# A nanobody against the ribonuclease VapC

The surface covered by this nanobody was a largely helical face of VapC, a ribonuclease from Rhodospirillales. It combined exposed hydrophobic side chains with polar and charged ones.

Target sequence: MVVVDASVAVKWFVPEENWPVARRLLTLDLAMVAPDILAMETMSALLRKHRRREVVDQLPGQALGLLAALRVEAVPHGPLLREATALSLRCRHAVCDCFYLLVAQRRGLPLATFDRRLAALAGSLAIPLWSPDRVQEAP

Starting nanobody: QVQLQESGGGLVQAGGSLRLSCKASGITVSRYDMTWYRQAPGKERELVALILTNGRTYTVDSVKGRFTISRDNVQNTVYLEMNNLKPEDTAVYYCNAVNLQRQEFYWGQGTQVTVSS

A model of the two together, with the target as the first chain:
């Protein structure tokens, strides 16, 4: 199993830097898990790209359907909120990102992310990273 | 000219089976994420099954174990095998081809599936 964040999920649907590395995750027989805010964060990012005219009109709706079909296990964020808030204060990092760290930590799972700050924080918390060295290999 | 042509729809009794076909021209189906969507009257179009370029498949929970998506690269055709059909499966079924890297999106015209009690 692997924890995925919105930086990974967005690259499943748009041709930005490292998109082939993110898509490689989907080619594996590997169960994916995330806090239940993943879909909202992914759609927020895609809709922001749409407002900036970086993606076509059809893409956000298509991405929503595909994301649901990929069956990422959703972990409720509510029971984690107190601990995520404490972690956010301690590490001076966005609380939404802290949910991903807590899911990874509680499940003993690696984190897949392209967010460099989140990856560095995961490292300081001894949370393993999935394929962080693939940033440069997109063909 | 890219075309996706669905066929195999029709009227069937509950518990019955149908196989939908989506024959493509102008694209090679193995280079696209291929999807079956359905739209019931008064409802939003919803994804029911997906086959990725590498052949890996996904189905939504409401049809898991009953519907199977597959691809024949020689015939350039994608199939949806629908078993143990229920009245709630009644919808227009659409084939969709997506290449996200090229931002290419193609839709078929749809085929009606009607499941009677």

Residues are numbered sequentially along each chain, not by an antibody scheme. All structures and binding effects described here were inferred by computation, and none was observed experimentally.

At the start, the binder's CDR2 lay across target T27, L66, A69 and L70, while CDR3 covered target F13, W19 and the stretch from V55 to Q62. Binder D33, in CDR1, formed a salt bridge with target R23. Each design made swaps in the parent sequence, the best one so far, and was compared with it.

## Design 1: L52→F, N54→E, Y58→L

These CDR2 swaps came out ahead in the prediction, giving a new parent sequence. Binder L52 had only grazed target R23 and L26, whereas the larger phenylalanine packed against L26. Binder E54 kept the contact with target T27 and added a salt bridge to R23, and L58 covered target A69 and L70 as tyrosine had. Better packing and charge pairing may both have helped.

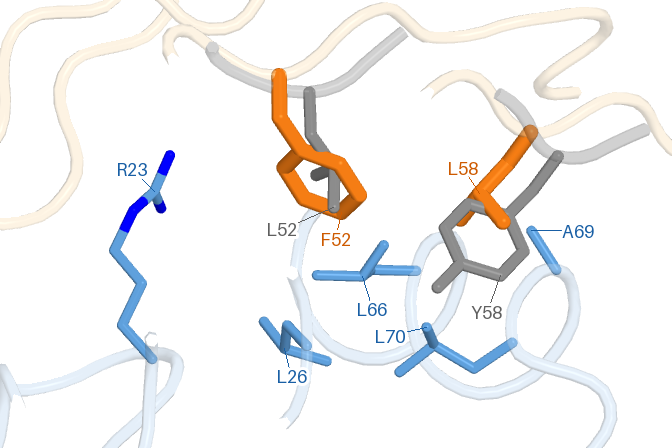
Binder Y58→L and L52→F near target R23, L26, L66, A69 and L70, with old side chains gray, new ones orange and target residues blue. Here and below, any dashes link polar atoms that lie close in one sampled model; the text goes by what most predictions agree on, which may be fewer bonds.

## Design 2: D33→Q

This CDR1 swap fell far behind in the prediction. Aspartate had paired with target R23, and neutral glutamine left the binder without a reliable pose. Since nothing else changed, that salt bridge was probably an anchor.

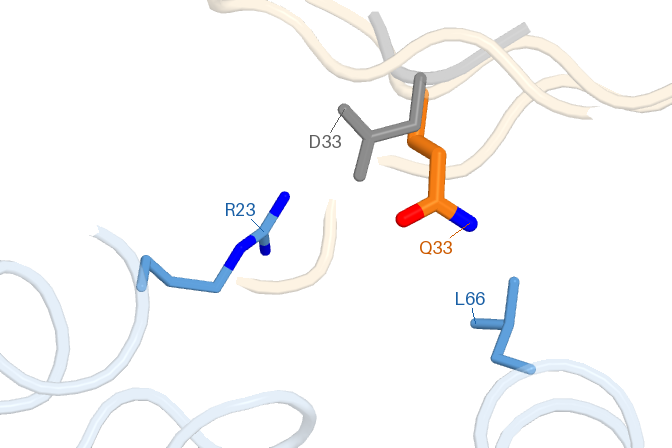
Binder D33→Q with target R23 and L66.

## Design 3: R56→Y, L100→M, F105→M

The combination underperformed badly in silico and yielded no dependable complex. Binder R56 had formed a salt bridge with target D29, L100 had touched target F13, and F105 had rested on target V56, Q58, L59 and Q62. Flexible methionines may have packed less firmly, but the swaps could not be judged separately.

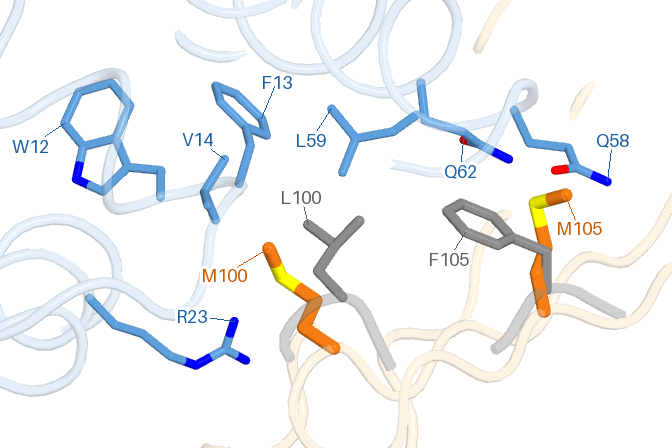
Binder L100→M and F105→M, overlaid on the earlier pose, near target F13, L59 and Q62.

## Design 4: D33→K, F52→L, F105→L

Together these came out far behind in the prediction, with no trustworthy pose. Lysine put a positive charge where the binder had paired with target R23. The leucines removed rings that had packed on target L26 and around target L59. Repulsion and lost packing were both plausible causes.

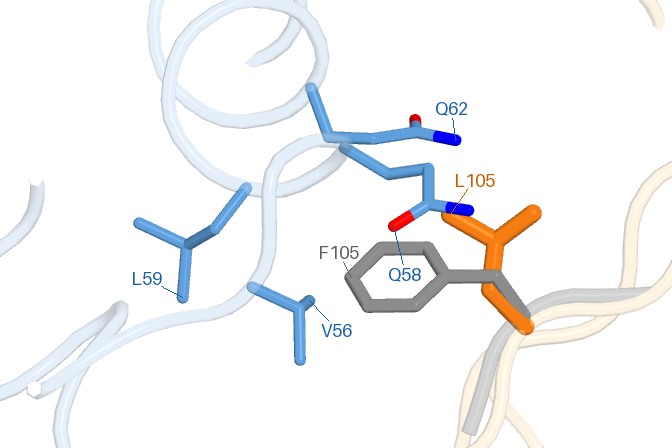
Binder F105→L, overlaid on the earlier pose, beside target V56, Q58, L59 and Q62.

## Design 5: F52→Y, E54→T, L100→Q

In silico, this design underperformed by a wide margin and could not be placed confidently. Threonine gave up binder E54's salt bridge to target R23, while the other swaps brought polar groups to hydrophobic contacts with target L26 and F13. Any of these might have been costly.

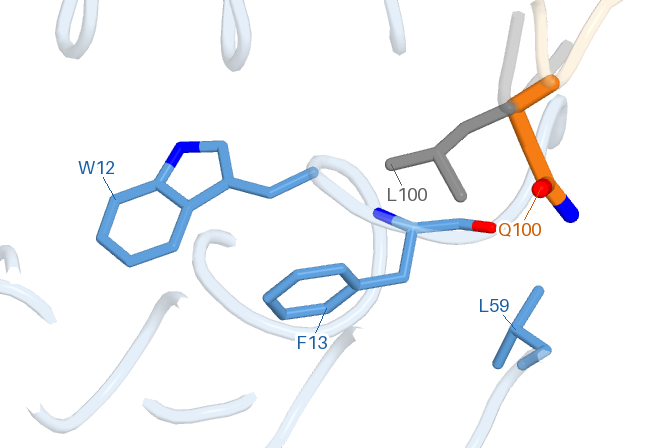
Binder L100→Q, overlaid on the earlier pose, near target W12, F13 and L59.

## Design 6: L50→Y, R56→N

This CDR2 pair outperformed the parent sequence in silico and replaced it. Binder L50 had scarcely reached target L66, but the longer tyrosine packed against it, as did binder L58. Asparagine lost the salt bridge to target D29 yet kept the hydrogen bond to target L26's backbone and the contact with T27. Fuller coverage of L66 may have outweighed the lost charge pair, though neither swap was tried alone.

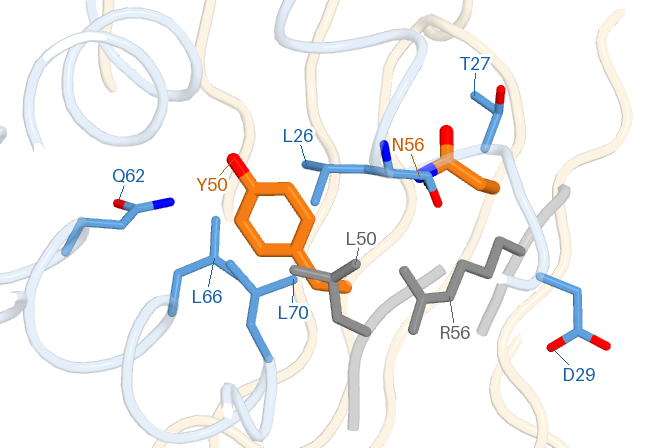
Binder R56→N and L50→Y near target L26, T27, D29 and L66.

## Design 7: F52→Q, N96→D

The prediction put these swaps far behind, and no convincing pose emerged. Binder F52 had by now been packing on target R23, L26 and L66, a mostly nonpolar site that seemed ill suited to glutamine. In CDR3, aspartate added a charge where binder N96 had hydrogen-bonded to target Q62.

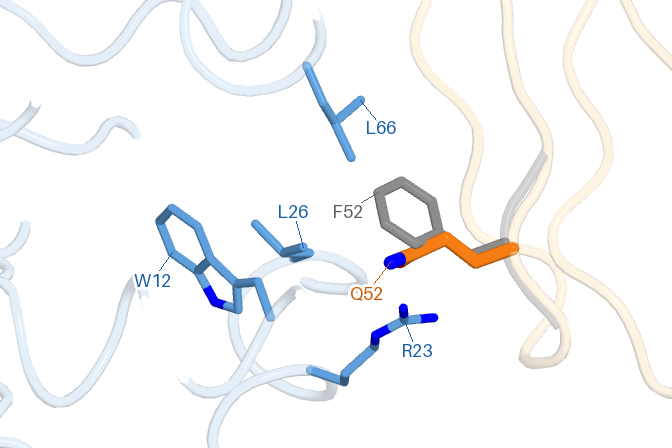
Binder F52→Q, overlaid on the earlier pose, among target W12, R23, L26 and L66.

## Design 8: F52→T

Alone, this swap severely underperformed in silico. Threonine was probably too short and polar to span target R23, L26 and L66 as the ring had, and the model no longer placed the binder reliably.

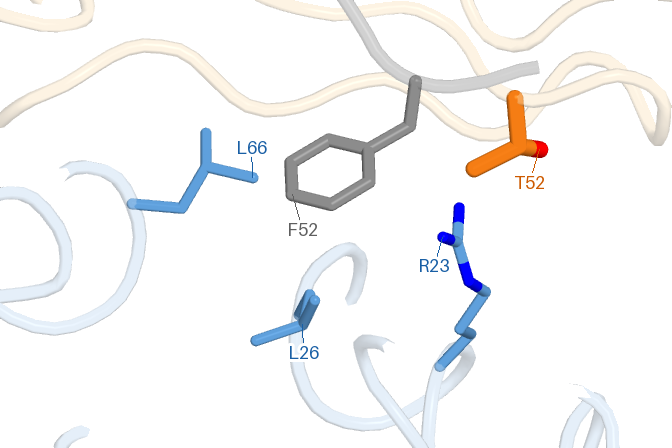
Binder F52→T with target R23, L26 and L66.

## Design 9: E54→S, L58→Y, Q103→L

This set finished far behind in the prediction, its pose uncertain. Serine removed a salt bridge to target R23, and tyrosine restored bulk near target L66 and L70. Leucine could not reproduce binder Q103's side-chain hydrogen bonding to the backbone of target E54 and V56. Each was a possible contributor.

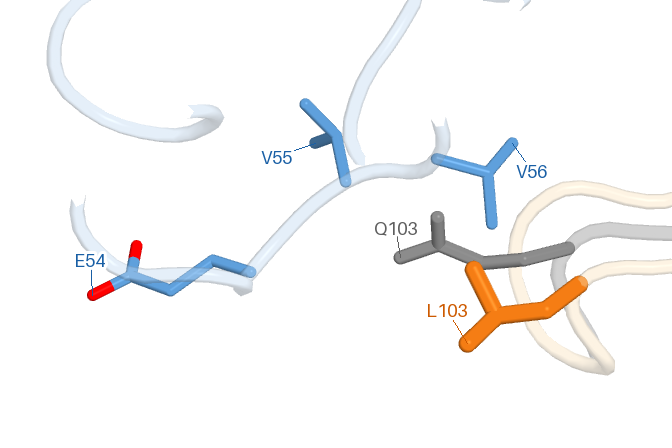
Binder Q103→L, overlaid on the earlier pose, beside target E54, V55 and V56.

## Design 10: L58→F

Phenylalanine here underperformed leucine heavily in silico. The binder still had a pose, with the ring on target A69 and L70 where leucine had touched L66 and L70. That modest shift did not explain so large a drop.

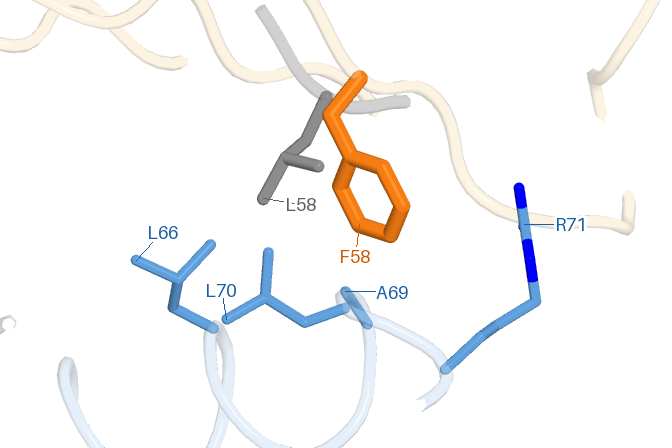
Binder L58→F with target L66, A69, L70 and R71.

## Design 11: T35→W, F105→R

These swaps came out far behind in the prediction and left no credible pose. Binder T35, in CDR1, had just brushed target Q62, and tryptophan may have been too large there. Arginine put a charge where binder F105 had covered a patch including target V56 and L59.

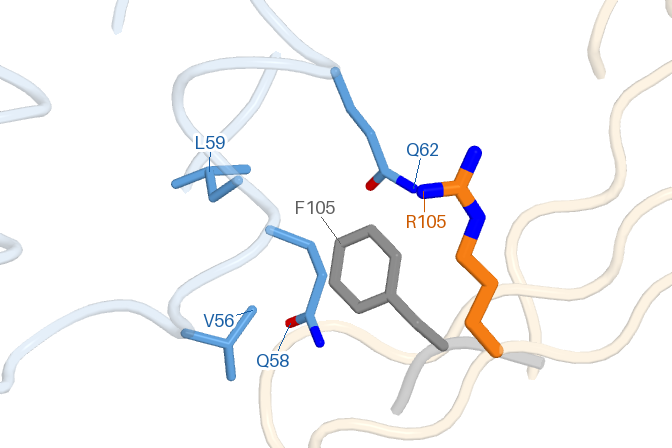
Binder F105→R beside target V56, Q58, L59 and Q62.

## Design 12: F52→I, L58→I, N96→S

The design underperformed in silico. Binder I52 only skimmed target R23 and L26, and I58 touched target A69 and L70 instead of L66 and L70. Serine lost binder N96's hydrogen bond to target Q62. The smaller side chains at 52 and 96 apparently fell short of their partners.

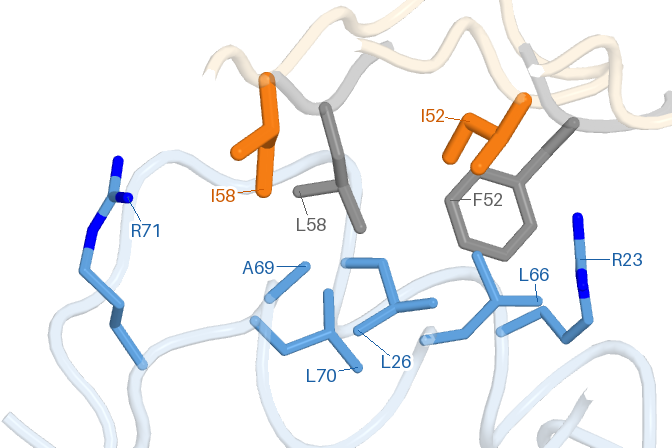
Binder L58→I and F52→I near target R23, L26, L66, A69 and L70.

## Design 13: D33→E, L100→F, Q103→R

This combination landed far behind in the prediction, without a dependable pose. Glutamate kept the charge facing target R23 but lengthened its reach, and phenylalanine enlarged the side chain at target F13. Arginine replaced the glutamine that had bonded to the backbone of target E54 and V56. The result did not show which swap was responsible.

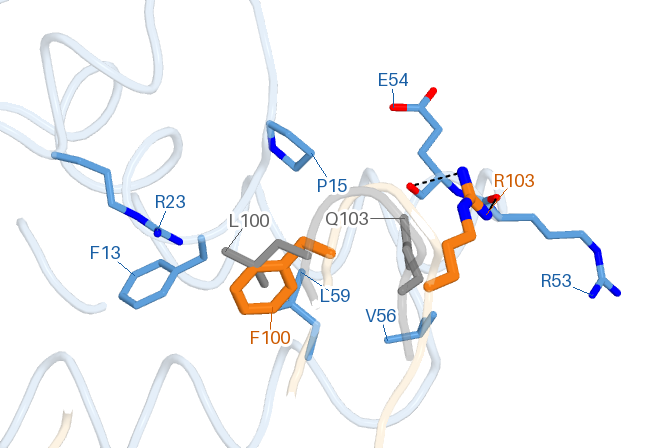
Binder L100→F and Q103→R near target F13, E54, V56 and L59.

## Design 14: T59→P

Proline came out about level in the prediction, so the parent sequence stayed. Binder T59's backbone hydrogen bond to target R71 gave way to packing on the same residue, and nearby CDR2 contacts shifted toward target T27. The gains and losses seemed to cancel.

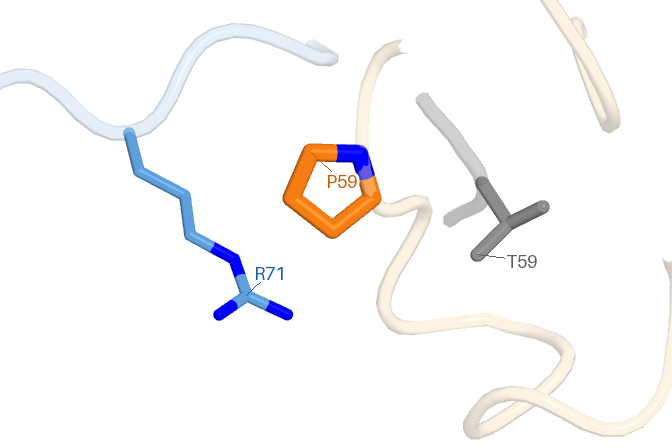
Binder T59→P beside target R71, with the old binder overlaid on the new pose.

## Design 15: L100→F

On its own, this CDR3 swap came out far ahead in the prediction and entered the parent sequence. Leucine had reached only target F13, whereas phenylalanine also packed on target L59, Q62 and A63, apparently filling a largely hydrophobic recess. Binder Q101 gained a hydrogen bond to target W12's backbone, and binder T53 formed one to target R23. Design 13's setback therefore probably arose from D33→E, Q103→R or their combination with this ring.

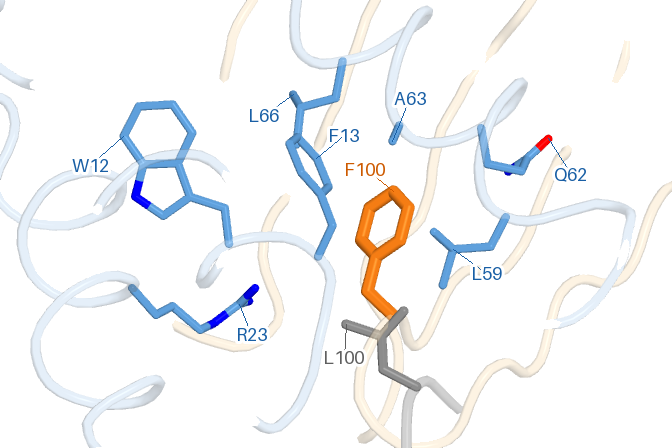
Binder L100→F among target W12, F13, L59, Q62 and A63.

## Design 16: T53→W, L58→E

The pair underperformed sharply in silico, with no reliable pose. Bulky tryptophan replaced the threonine that had hydrogen-bonded to target R23, and glutamate brought a charge to the nonpolar contact with target A69. Either could have unsettled CDR2.

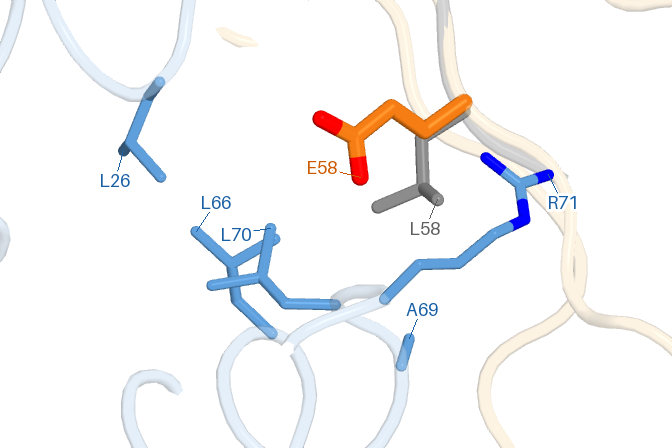
Binder L58→E, overlaid on the earlier pose, near target L66, A69, L70 and R71.

## The final design

Design 15 was the best overall, far ahead of the start in the prediction and with a confidently modelled interface. It carried L50→Y, L52→F, N54→E, R56→N, Y58→L and L100→F.

Final nanobody: QVQLQESGGGLVQAGGSLRLSCKASGITVSRYDMTWYRQAPGKERELVAYIFTEGNTLTVDSVKGRFTISRDNVQNTVYLEMNNLKPEDTAVYYCNAVNFQRQEFYWGQGTQVTVSS

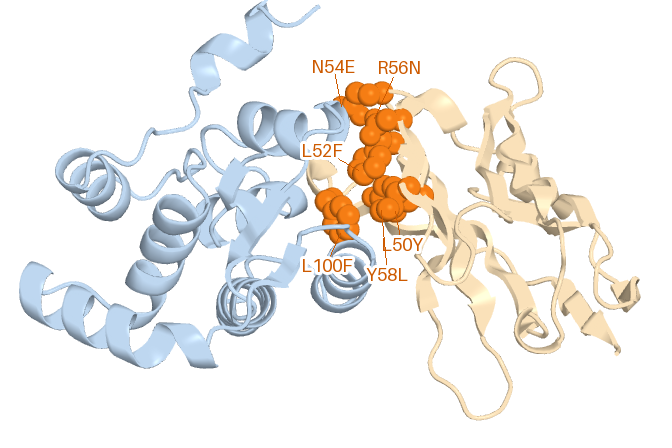
The final complex, with the target pale blue, the binder pale orange and side chains that differ from the start as orange spheres.

## What this target wants from a binder

The predictions favored aromatic rings on the target's hydrophobic patches. Single swaps supported binder F100 against target F13, L59, Q62 and A63, and binder F52 against target L26 and L66. Binder Y50, on target L66, and F105, around target L59, fitted the pattern, but were changed only alongside other positions. Larger was not always better, since at binder 58, near target A69, leucine was strongly preferred to phenylalanine.

Around target R23, the predictions favored acidic and hydrogen-bonding partners, most clearly binder D33, joined by E54 and T53. Neutral amides supplied other hydrogen bonds, with binder N96 meeting target Q62, and binder N56, Q101 and Q103 meeting the target backbone.

The clearest things to avoid, by these predictions, were losing the aspartate at binder 33, putting a small polar residue at 52 and placing phenylalanine at 58. Replacing binder F105 or Q103 also accompanied large setbacks, though only in combined swaps.